The binder covers a patch of short strands and loops on the biotin carboxyl carrier protein subunit of a Lachnospiraceae acetyl-CoA carboxylase, where acidic side chains mix with lysines and a few hydrophobic residues. The binder is an antibody Fv, numbered sequentially along each chain. All structures and binding effects here are computed from modelled interfaces, not measured.

Target: MKNYTITVNGKSYDVSVEEKGASASAPAAAPAPKAPAAPAGNQGSRKILCEAQGKVFKIAAGPGTKVKPGDPIVVLEVMKMETPVVAPVAGTVATIECKEGDPCDTGDLLATMNDD

Starting design: VH: QVQLVQSGAEVKKPGASVKVSCKASGYDFTTYSLHWVRQAPGQGLEWMGTILTNSGYANYAQKFQGRVSMTRDTSTSTVYMELSSLRYEDTAVYYCARRLPVPLYDPDGPTNNGFAYWGQGTLVTVSS VL: QSVLTQPASVSGSPGQSITISCTGTSSDIGRLNSVSWYQQHPGKAPKLMIYEVSKRPSGVSSRFSGSKSGNTASLTISGLQAEDEADYYCFSSTANNVRVFGGGTKLTVL

The predicted pose of the binder on its target:
């Protein structure tokens, strides 16, 4: 038995902890493992950011891919709609910083690229 | 003012489940994800997972896969973290947290912000 | 999964400067500018002190500064004061979107 005094938000609690045995397993449906992301190389100078909360649906252009303005690099699922995150200028994708199934928040880095 | 207010302390038996709430206010709830972080007595901080508040999609740390479920209710601006099959080592303070806003039009700026807003913490005690 | 390594404890006298290190890999710290630092006093929630390696949020004293060299991030506290006595954690998102805290450093002000 281990005894602790834990203070949370200015209130103190005396807690006793005792280990009692093995836990039971509980199955849950987890997303299938994703293919490994391409190995990271050197980051490019232009950041490609997540602009709204979404789930990474797919990587549309991997490292080394030449892109034109408007070409998708990463496709997000935003409220069940596919939402491409596109190259703003011509260039080449340098790194991918996310993988399929990842949540992304506003401002998260999804990829980098180098401009032409 | 951004605020995250969590539900009160809980005492649970091994094998039970606990559901902790985190009510957000002071911002547009569906604009930012919420994260859960726990801290066992005398231990460091441990990231548990995140939930996208717009869709309800959640992603969990590998350690908690199969035991944790995160949900949200947009009508009350509240997220929930439920941890099942509780063990004694799950005794911890559980925090919800939100990141700083990010200036989207700064191509030279860093992109990841830290957790600027934290709930007050919820002590979950697992004892028999 | 990567672990960010911090010293278990550091100490300093009032008025001195101290530095807390946080070492990871190139995929944790080296090529990313995602490092943040948290101060935690006993019984309180963590407080964000530094984000994006070196930026201070509003309301954080300029005595706190952050930097990075190679795979090591550093938090520096100048003009050490008694209220700086706390636990300090680094945090980073890895290249595979795995989020990790350092083990924590107890700062004692003597």
């Amino acid at each position: 038995m281990k005894n602790y005094t834990i203070t949370v938000n200015g209130k103190s609690y005396d807690v006793s902890v005792e280990e009692k045995g093995a836990s039971a397993s509980a199955p849950a449906a987890a997303p299938a493992p994703k293919a490994p992301a391409a190995p990271a190389g050197n980051q490019g100078s232009r950041k490609i950011l997540c602009e709204a909360q979404g789930k990474v649906f797919k990587i549309a252009a991997g490292p080394g891919t030449k892109v034109k303005p408007g070409d998708p690099i990463v496709v997000l699922e935003v409220m069940k709609m596919e939402t491409p995150v596109v190259a703003p200028v011509a260039g080449t994708v340098a790194t991918i910083e996310c993988k399929e199934g990842d949540p992304c928040d506003t401002g998260d880095l999804l990829a980098t690229m180098n401009d032409d | 003012q951004v605020q995250l207010v969590q539900s009160g302390a809980e005492v649970k038996k091994p094998g039970a489940s606990v559901k902790v709430s985190c009510k957000a206010s002071g911002y547009d709830f569906t604009t930012y994800s919420l994260h859960w972080v726990r801290q066992a007595p005398g231990q460091g901080l441990e990231w548990m997972g995140t939930i996208l508040t717009n869709s309800g999609y959640a992603n969990y740390a590998q350690k908690f896969q199969g035991r944790v479920s995160m949900t949200r209710d947009t009508s009350t601006s509240t997220v929930y973290m439920e941890l099942s099959s509780l063990r004694y080592e799950d005794t911890a303070v559980y925090y919800c947290a939100r990141r700083l806003p990010v200036p989207l039009y700064d191509p030279d700026g860093p992109t990841n912000n830290g957790f600027a807003y934290w709930g007050q913490g919820t002590l979950v005690t697992v004892s028999s | 999964q990567s672990v960010l390594t911090q010293p278990a404890s550091v100490s300093g006298s009032p008025g001195q400067s101290i530095t807390i290190s946080c070492t990871g890999t190139s995929s944790d710290i080296g090529r990313l500018n995602s490092v943040s630092w948290y101060q935690q006093h006993p019984g309180k929630a963590p407080k964000l002190m530094i984000y994006e390696v070196s930026k201070r949020p509003s309301g954080v004293s300029s005595r706190f500064s952050g930097s990075k060299s190679g795979n090591t991030a550093s938090l520096t506290i100048s003009g050490l004061q008694a209220e700086d006595e706390a636990d300090y954690y680094c945090f980073s998102s890895t290249a595979n979107n795995v989020r990790v805290f350092g083990g924590g450093t107890k700062l004692t002000v003597l």

At the start, heavy-chain CDR-H1 and CDR-H2 meet target Gln53, Pro103 and Asp105, while CDR-H3 reaches target Lys47 and Asp108. The light chain lies beside target Glu97 and Asp102. Each mutant is compared with its parent, the best design so far.

## Heavy-chain Ile51Gln, light-chain Ala95Tyr

Problem: What do heavy-chain Ile51Gln in CDR-H2 and light-chain Ala95Tyr in CDR-L3 do together?

Solution: The pair is predicted to be tolerated, and the parent stays. The tyrosine rests against target Glu97 and Leu109, where alanine hardly reached, while the glutamine finds no lasting partner. Nearby heavy-chain contacts are both gained and lost, perhaps cancelling out.

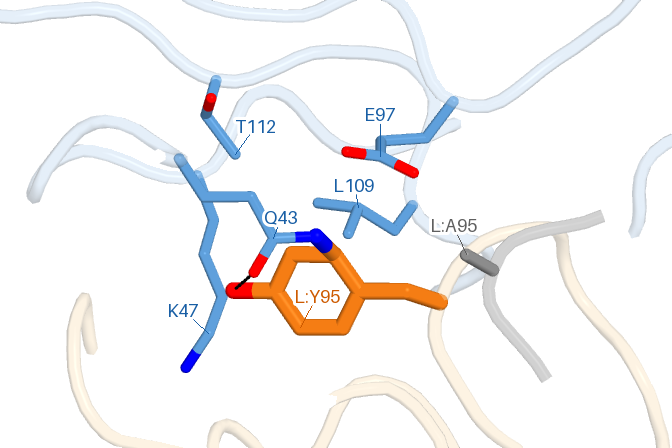
Light-chain Ala95Tyr near target Glu97 and Leu109, with the old side chain gray, the new one orange and the target blue. Throughout, dashed lines are the polar contacts of just the one model drawn; a bond that most other predictions lack is treated as absent in the text.

## Heavy-chain Arg99Trp

Problem: How does the aromatic substitution heavy-chain Arg99Trp fare in CDR-H3?

Solution: The modelled interface holds level, so arginine remains. Tryptophan gives up the salt bridge to target Asp108 but still lies against Asp105. New contacts from heavy-chain Tyr32 and Asn112 around target Thr106 may compensate.

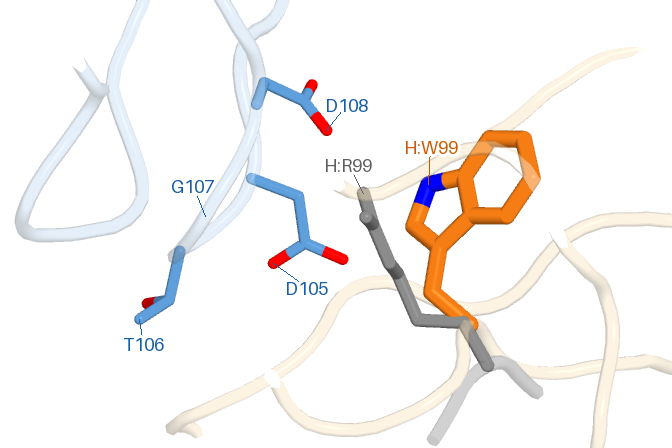
Heavy-chain Arg99Trp beside target Asp105 and Asp108.

## Heavy-chain Ser33Glu

Problem: What happens when heavy-chain Ser33Glu puts an acid in CDR-H1?

Solution: It is predicted to be severely damaging and is dropped. Serine hydrogen-bonds to target Asp105 through both backbone and side chain. The mutant cannot be placed reliably, but a longer, negative side chain would plausibly crowd and repel that aspartate.

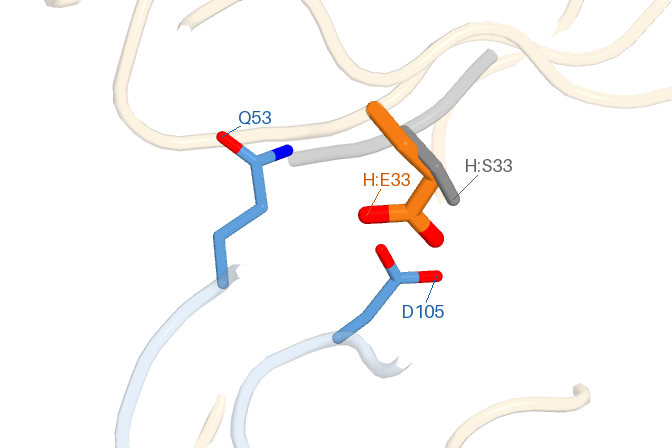
Heavy-chain Ser33Glu with target Gln53 and Asp105.

## Heavy-chain Thr53Asn and Arg99Tyr

Problem: What follows from pairing heavy-chain Thr53Asn in CDR-H2 with Arg99Tyr?

Solution: The modelled interface deteriorates, and the parent stands. Threonine hydrogen-bonds to target Gln53, and arginine pairs with target Asp108. Disturbing either could be costly, but the mutant's binding geometry is uncertain and the two effects cannot be separated.

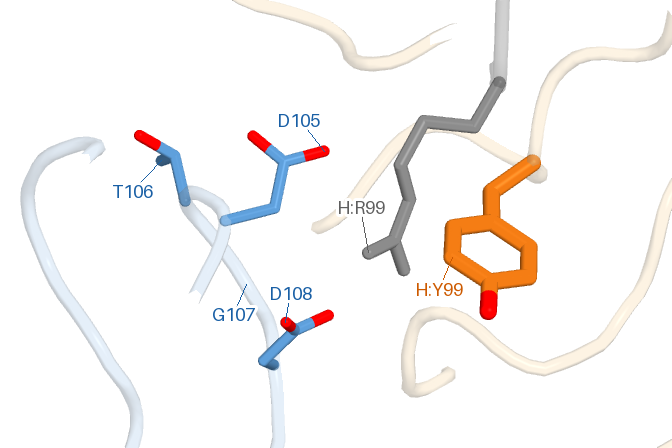
Heavy-chain Arg99Tyr near target Asp105 and Asp108.

## Heavy-chain Arg99Lys

Problem: Does heavy-chain Arg99Lys, which keeps the positive charge, make a difference?

Solution: The modelled interface improves, and this mutant becomes the parent. Lysine retains the salt bridge to target Asp108 without arginine's packing against Asp105, and the heavy-chain Ser33 backbone gains a hydrogen bond to target Gln53. The smaller charged group may let neighbouring CDR-H1 settle better.

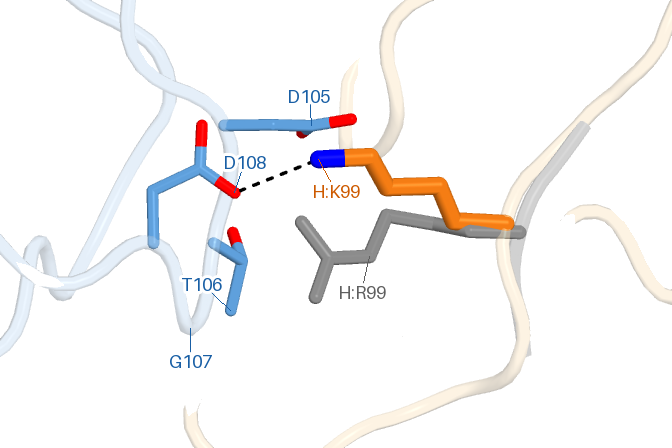
Heavy-chain Arg99Lys alongside target Asp105 through Asp108.

## Heavy-chain Leu52Ile and Asn54Glu

Problem: How does CDR-H2 respond to heavy-chain Leu52Ile plus Asn54Glu?

Solution: The combination is predicted to be very damaging and is discarded. In the parent, leucine lies across target Gln53, Gly54 and Pro103, while asparagine bonds to the target Gln53 backbone and touches Met79. Altered branching or added charge could spoil this fit, though the mutant yields no dependable structure to show which.

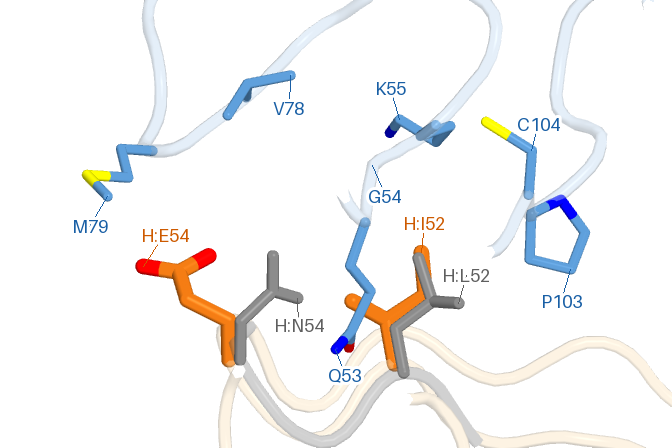
Heavy-chain Leu52Ile and Asn54Glu among target Gln53, Gly54, Met79 and Pro103.

## Heavy-chain Asp108Ser

Problem: What comes of removing a CDR-H3 charge with heavy-chain Asp108Ser?

Solution: Predicted binding is essentially unchanged, and the parent is retained. The aspartate has no stable target partner and serine only grazes target Lys47, so little seems to depend on this side chain.

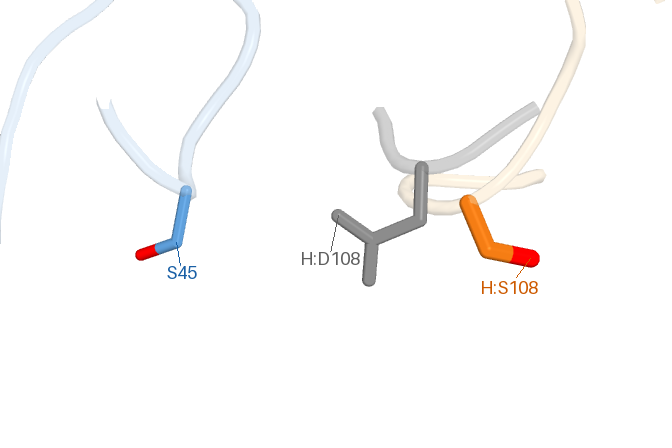
Heavy-chain Asp108Ser near target Ser45.

## Heavy-chain Lys99Tyr and Thr111Ile

Problem: What is the effect of heavy-chain Lys99Tyr and Thr111Ile, both in CDR-H3?

Solution: Together they are predicted to be damaging, and neither is kept. Tyrosine cannot form the salt bridge to target Asp108, the binder shifts, and heavy-chain Ser33 loses its bond to target Gln53. Isoleucine covers target Lys47 and Leu109 as threonine did. The lost charge is the likelier cause, although tryptophan was tolerated at that position, so charge alone may not explain it.

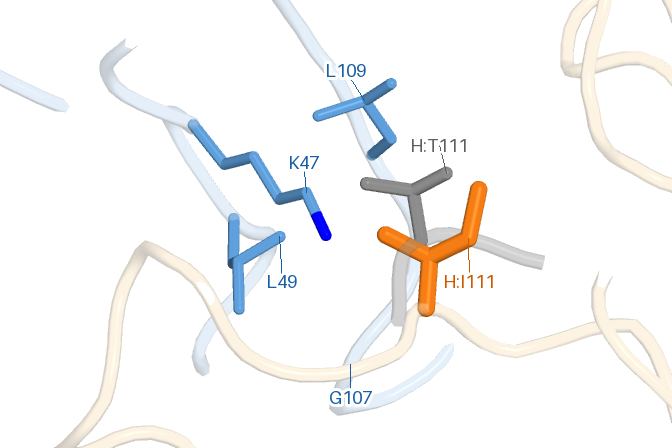
Heavy-chain Thr111Ile near target Lys47 and Leu109, with the parent overlaid on the new pose.

## Light-chain Arg99Gln

Problem: Does neutralizing a CDR-L3 residue with light-chain Arg99Gln matter?

Solution: The modelled interface deteriorates, so arginine stays. It has no consistent target contact in this parent, whereas glutamine bonds to the target Thr106 backbone. However, the binder moves and heavy-chain Lys99 loses its salt bridge to target Asp108, which probably outweighs the new bond.

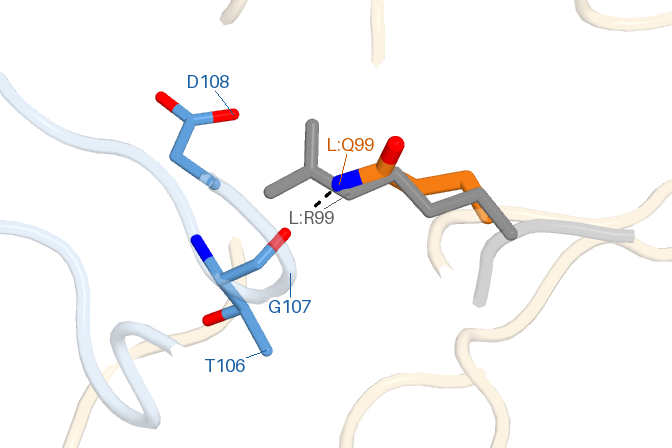
Light-chain Arg99Gln near target Thr106 and Asp108, with the parent superimposed on the new pose.

## Heavy-chain Pro107Asp

Problem: What does heavy-chain Pro107Asp do in CDR-H3?

Solution: It is predicted to be tolerated, without displacing the parent. Aspartate forms a salt bridge to target Arg46, where proline had no regular contact. Such peripheral charge pairs often yield little, perhaps because water already satisfies both partners.

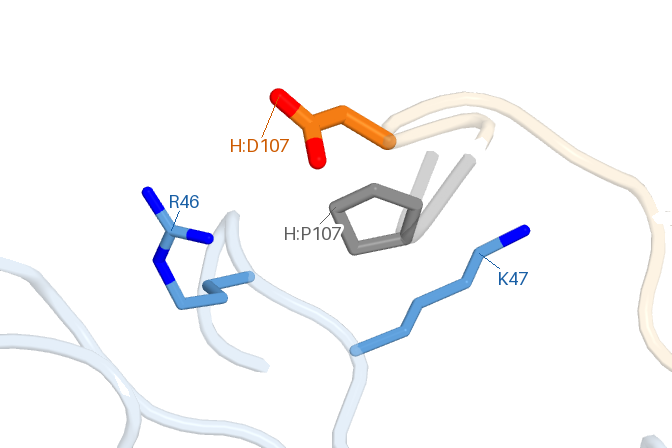
Heavy-chain Pro107Asp with target Arg46 and Lys47.

## Heavy-chain Ser55Ala, light-chain Asn97Arg

Problem: How do heavy-chain Ser55Ala in CDR-H2 and light-chain Asn97Arg in CDR-L3 combine?

Solution: The pair is predicted to be damaging and is set aside. Both positions only brush the target, before and after. Elsewhere, hydrogen bonds to target Gln53 rearrange, heavy-chain Thr50 leaves target Pro103, and light-chain Asn96 loses its bond to target Lys99. The cost therefore looks indirect and cannot be assigned to either mutation.

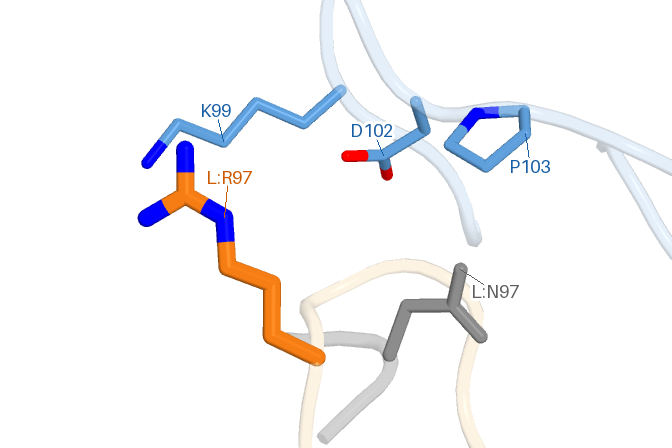
Light-chain Asn97Arg beside target Lys99, Asp102 and Pro103.

## Heavy-chain Ser33Ala, light-chain Asn96Pro

Problem: What results from heavy-chain Ser33Ala in CDR-H1 with light-chain Asn96Pro in CDR-L3?

Solution: The modelled interface improves greatly, and both mutations enter the parent. Alanine loses serine's side-chain bond to target Asp105 but nestles against it and keeps the backbone bonds, while heavy-chain His35 now hydrogen-bonds to that aspartate. Proline trades a backbone bond to target Lys99 for packing against Cys98, Asp102 and Cys104, and may stiffen its loop. Heavy-chain Tyr32 and Asn59 also gain contacts, with target Thr106 and Gly101 respectively. A closer fit is a plausible explanation, with the credit belonging to the pair.

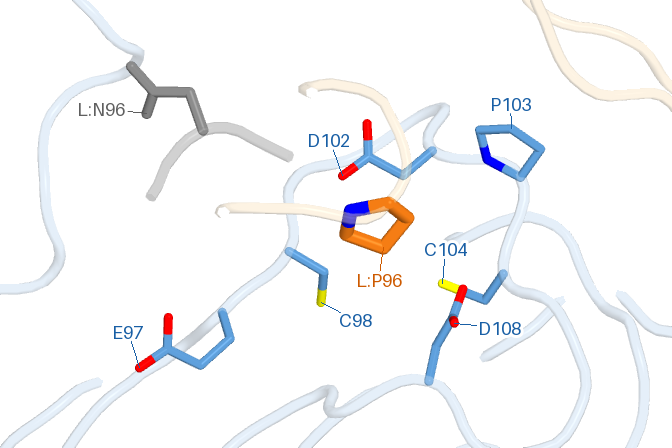
Light-chain Asn96Pro near target Cys98, Asp102 and Cys104, with the previous parent laid over the new pose.

## Light-chain Asn97His

Problem: How does light-chain Asn97His behave next to the new proline?

Solution: The change is predicted to be neutral and is not adopted. Asparagine leans on target Pro103, whereas histidine meets target Lys99 and hydrogen-bonds to Asp102. The extra contacts bring no evident benefit.

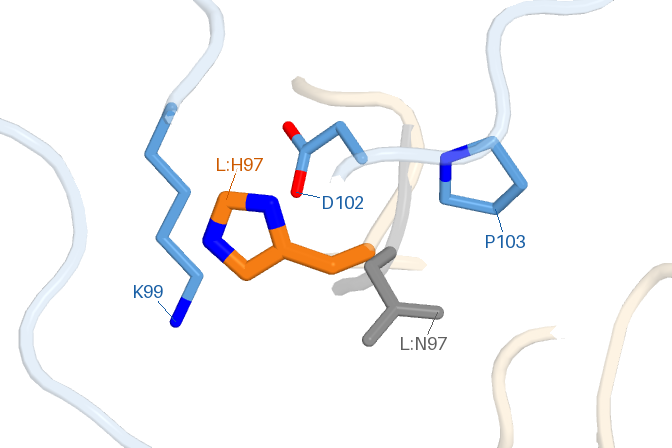
Light-chain Asn97His with target Lys99, Asp102 and Pro103.

## Heavy-chain Asp106Pro

Problem: What happens when heavy-chain Asp106Pro adds a proline to CDR-H3?

Solution: The modelled interface is about as good as before, and the parent carries on. Neither residue engages the target steadily. Heavy-chain Leu104 replaces Thr111 against target Leu49, and light-chain Pro96 slips off target Cys104, apparently at little net cost.

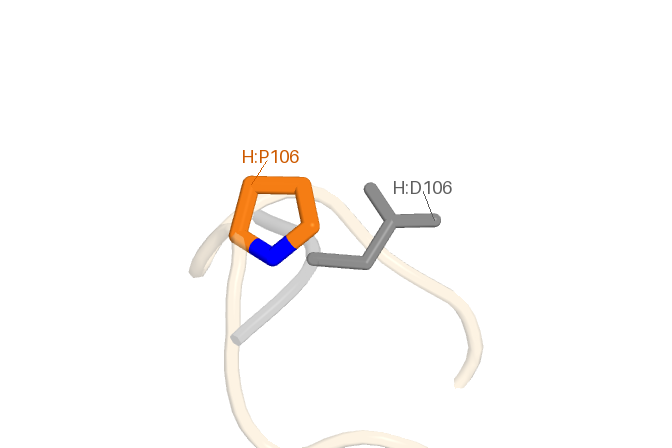
Heavy-chain Asp106Pro, with no target residue near enough to draw.

## Light-chain Arg31Lys

Problem: Does light-chain Arg31Lys, which keeps the positive charge in CDR-L1, make a difference?

Solution: It is predicted to be damaging, and arginine is kept. The salt bridge to target Glu97 disappears, leaving lysine to skim the target loop from Pro39 to Gln43. Heavy-chain Thr111 also loses touch with target Leu49. Arginine's reach and broad charged tip seem to matter here.

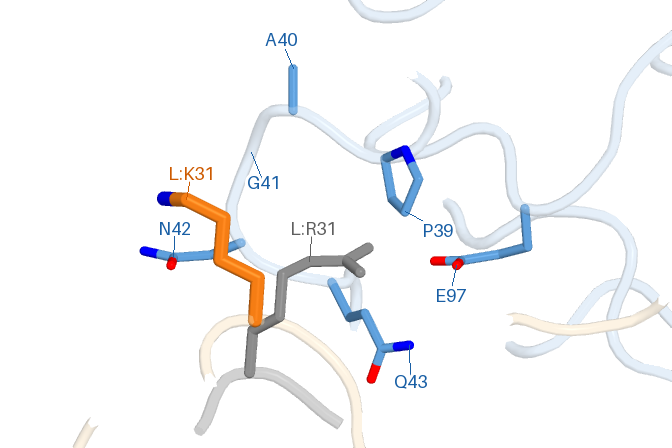
Light-chain Arg31Lys near target Glu97 and Pro39 through Gln43.

## Heavy-chain Asn59Gly

Problem: What comes of removing a CDR-H2 side chain with heavy-chain Asn59Gly?

Solution: This is predicted to be advantageous and gives a new parent. Asparagine bonds to the target Gly101 backbone and presses on Pro103, while glycine scarcely reaches the latter. The contacts do not explain the gain, though relief of local strain is possible.

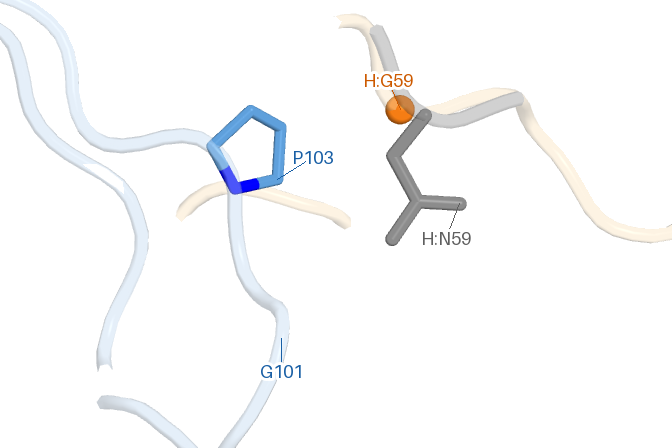
Heavy-chain Asn59Gly beside target Gly101 and Pro103.

## Heavy-chain Tyr57Gly, light-chain Glu52Asn

Problem: How do heavy-chain Tyr57Gly in CDR-H2 and light-chain Glu52Asn in CDR-L2 fare?

Solution: The modelled interface deteriorates, leaving the parent in place. Glycine forfeits tyrosine's packing against target Lys55, Gly101 and Pro103, and its bond to the Gly101 backbone. Target Lys47 loses both the glutamate's salt bridge and a backbone bond from heavy-chain Gly109. Either set of losses could be responsible.

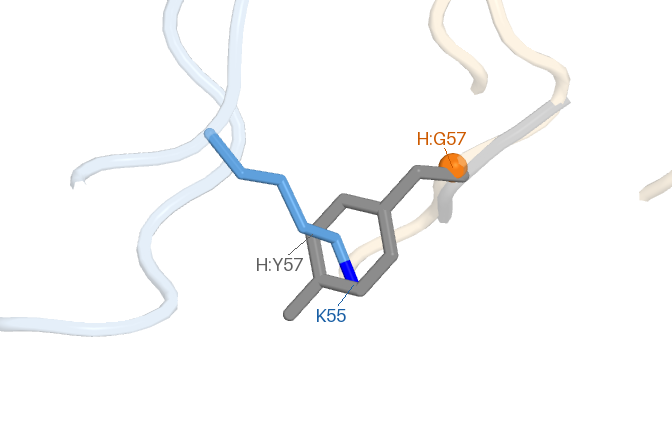
Heavy-chain Tyr57Gly near target Lys55, with the parent overlaid on the new pose.

## What this target wants

The best design carries heavy-chain Ser33Ala, Asn59Gly and Arg99Lys with light-chain Asn96Pro. Its interface is modelled with confidence and predicted to be far better than the starting one.

Final design: VH: QVQLVQSGAEVKKPGASVKVSCKASGYDFTTYALHWVRQAPGQGLEWMGTILTNSGYAGYAQKFQGRVSMTRDTSTSTVYMELSSLRYEDTAVYYCARKLPVPLYDPDGPTNNGFAYWGQGTLVTVSS VL: QSVLTQPASVSGSPGQSITISCTGTSSDIGRLNSVSWYQQHPGKAPKLMIYEVSKRPSGVSSRFSGSKSGNTASLTISGLQAEDEADYYCFSSTAPNVRVFGGGTKLTVL

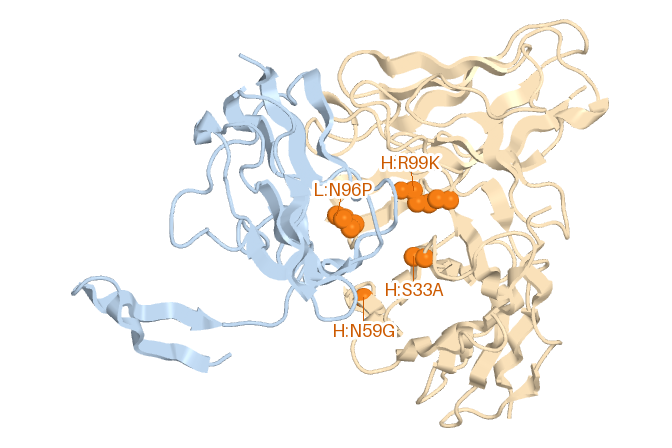
The final complex, with the target pale blue, the binder pale orange and mutated side chains as orange spheres.

The predictions favor positive partners for the target's acids, matched to each site: lysine at heavy-chain 99 and arginine at light-chain 99 for target Asp108, and arginine at light-chain 31 for target Glu97. Target Asp105 suits a small residue at heavy-chain 33, with heavy-chain His35 supplying a hydrogen bond. Alanine at 33 is favored together with light-chain Pro96, which fits against target Cys98, Asp102 and Cys104.

Around target Gln53 and Pro103, the models favor keeping heavy-chain Leu52 and Tyr57 for packing and Thr53 and Asn54 for hydrogen bonds, with glycine at 59. Light-chain Glu52 supplies an acid for target Lys47. Apart from the glycine, these residues were tested only in double mutants.

The predictions argue against glutamate at heavy-chain 33, against replacing the two light-chain arginines, and against the combinations that put tyrosine at heavy-chain 99. Extra contacts at the rim bring little predicted gain.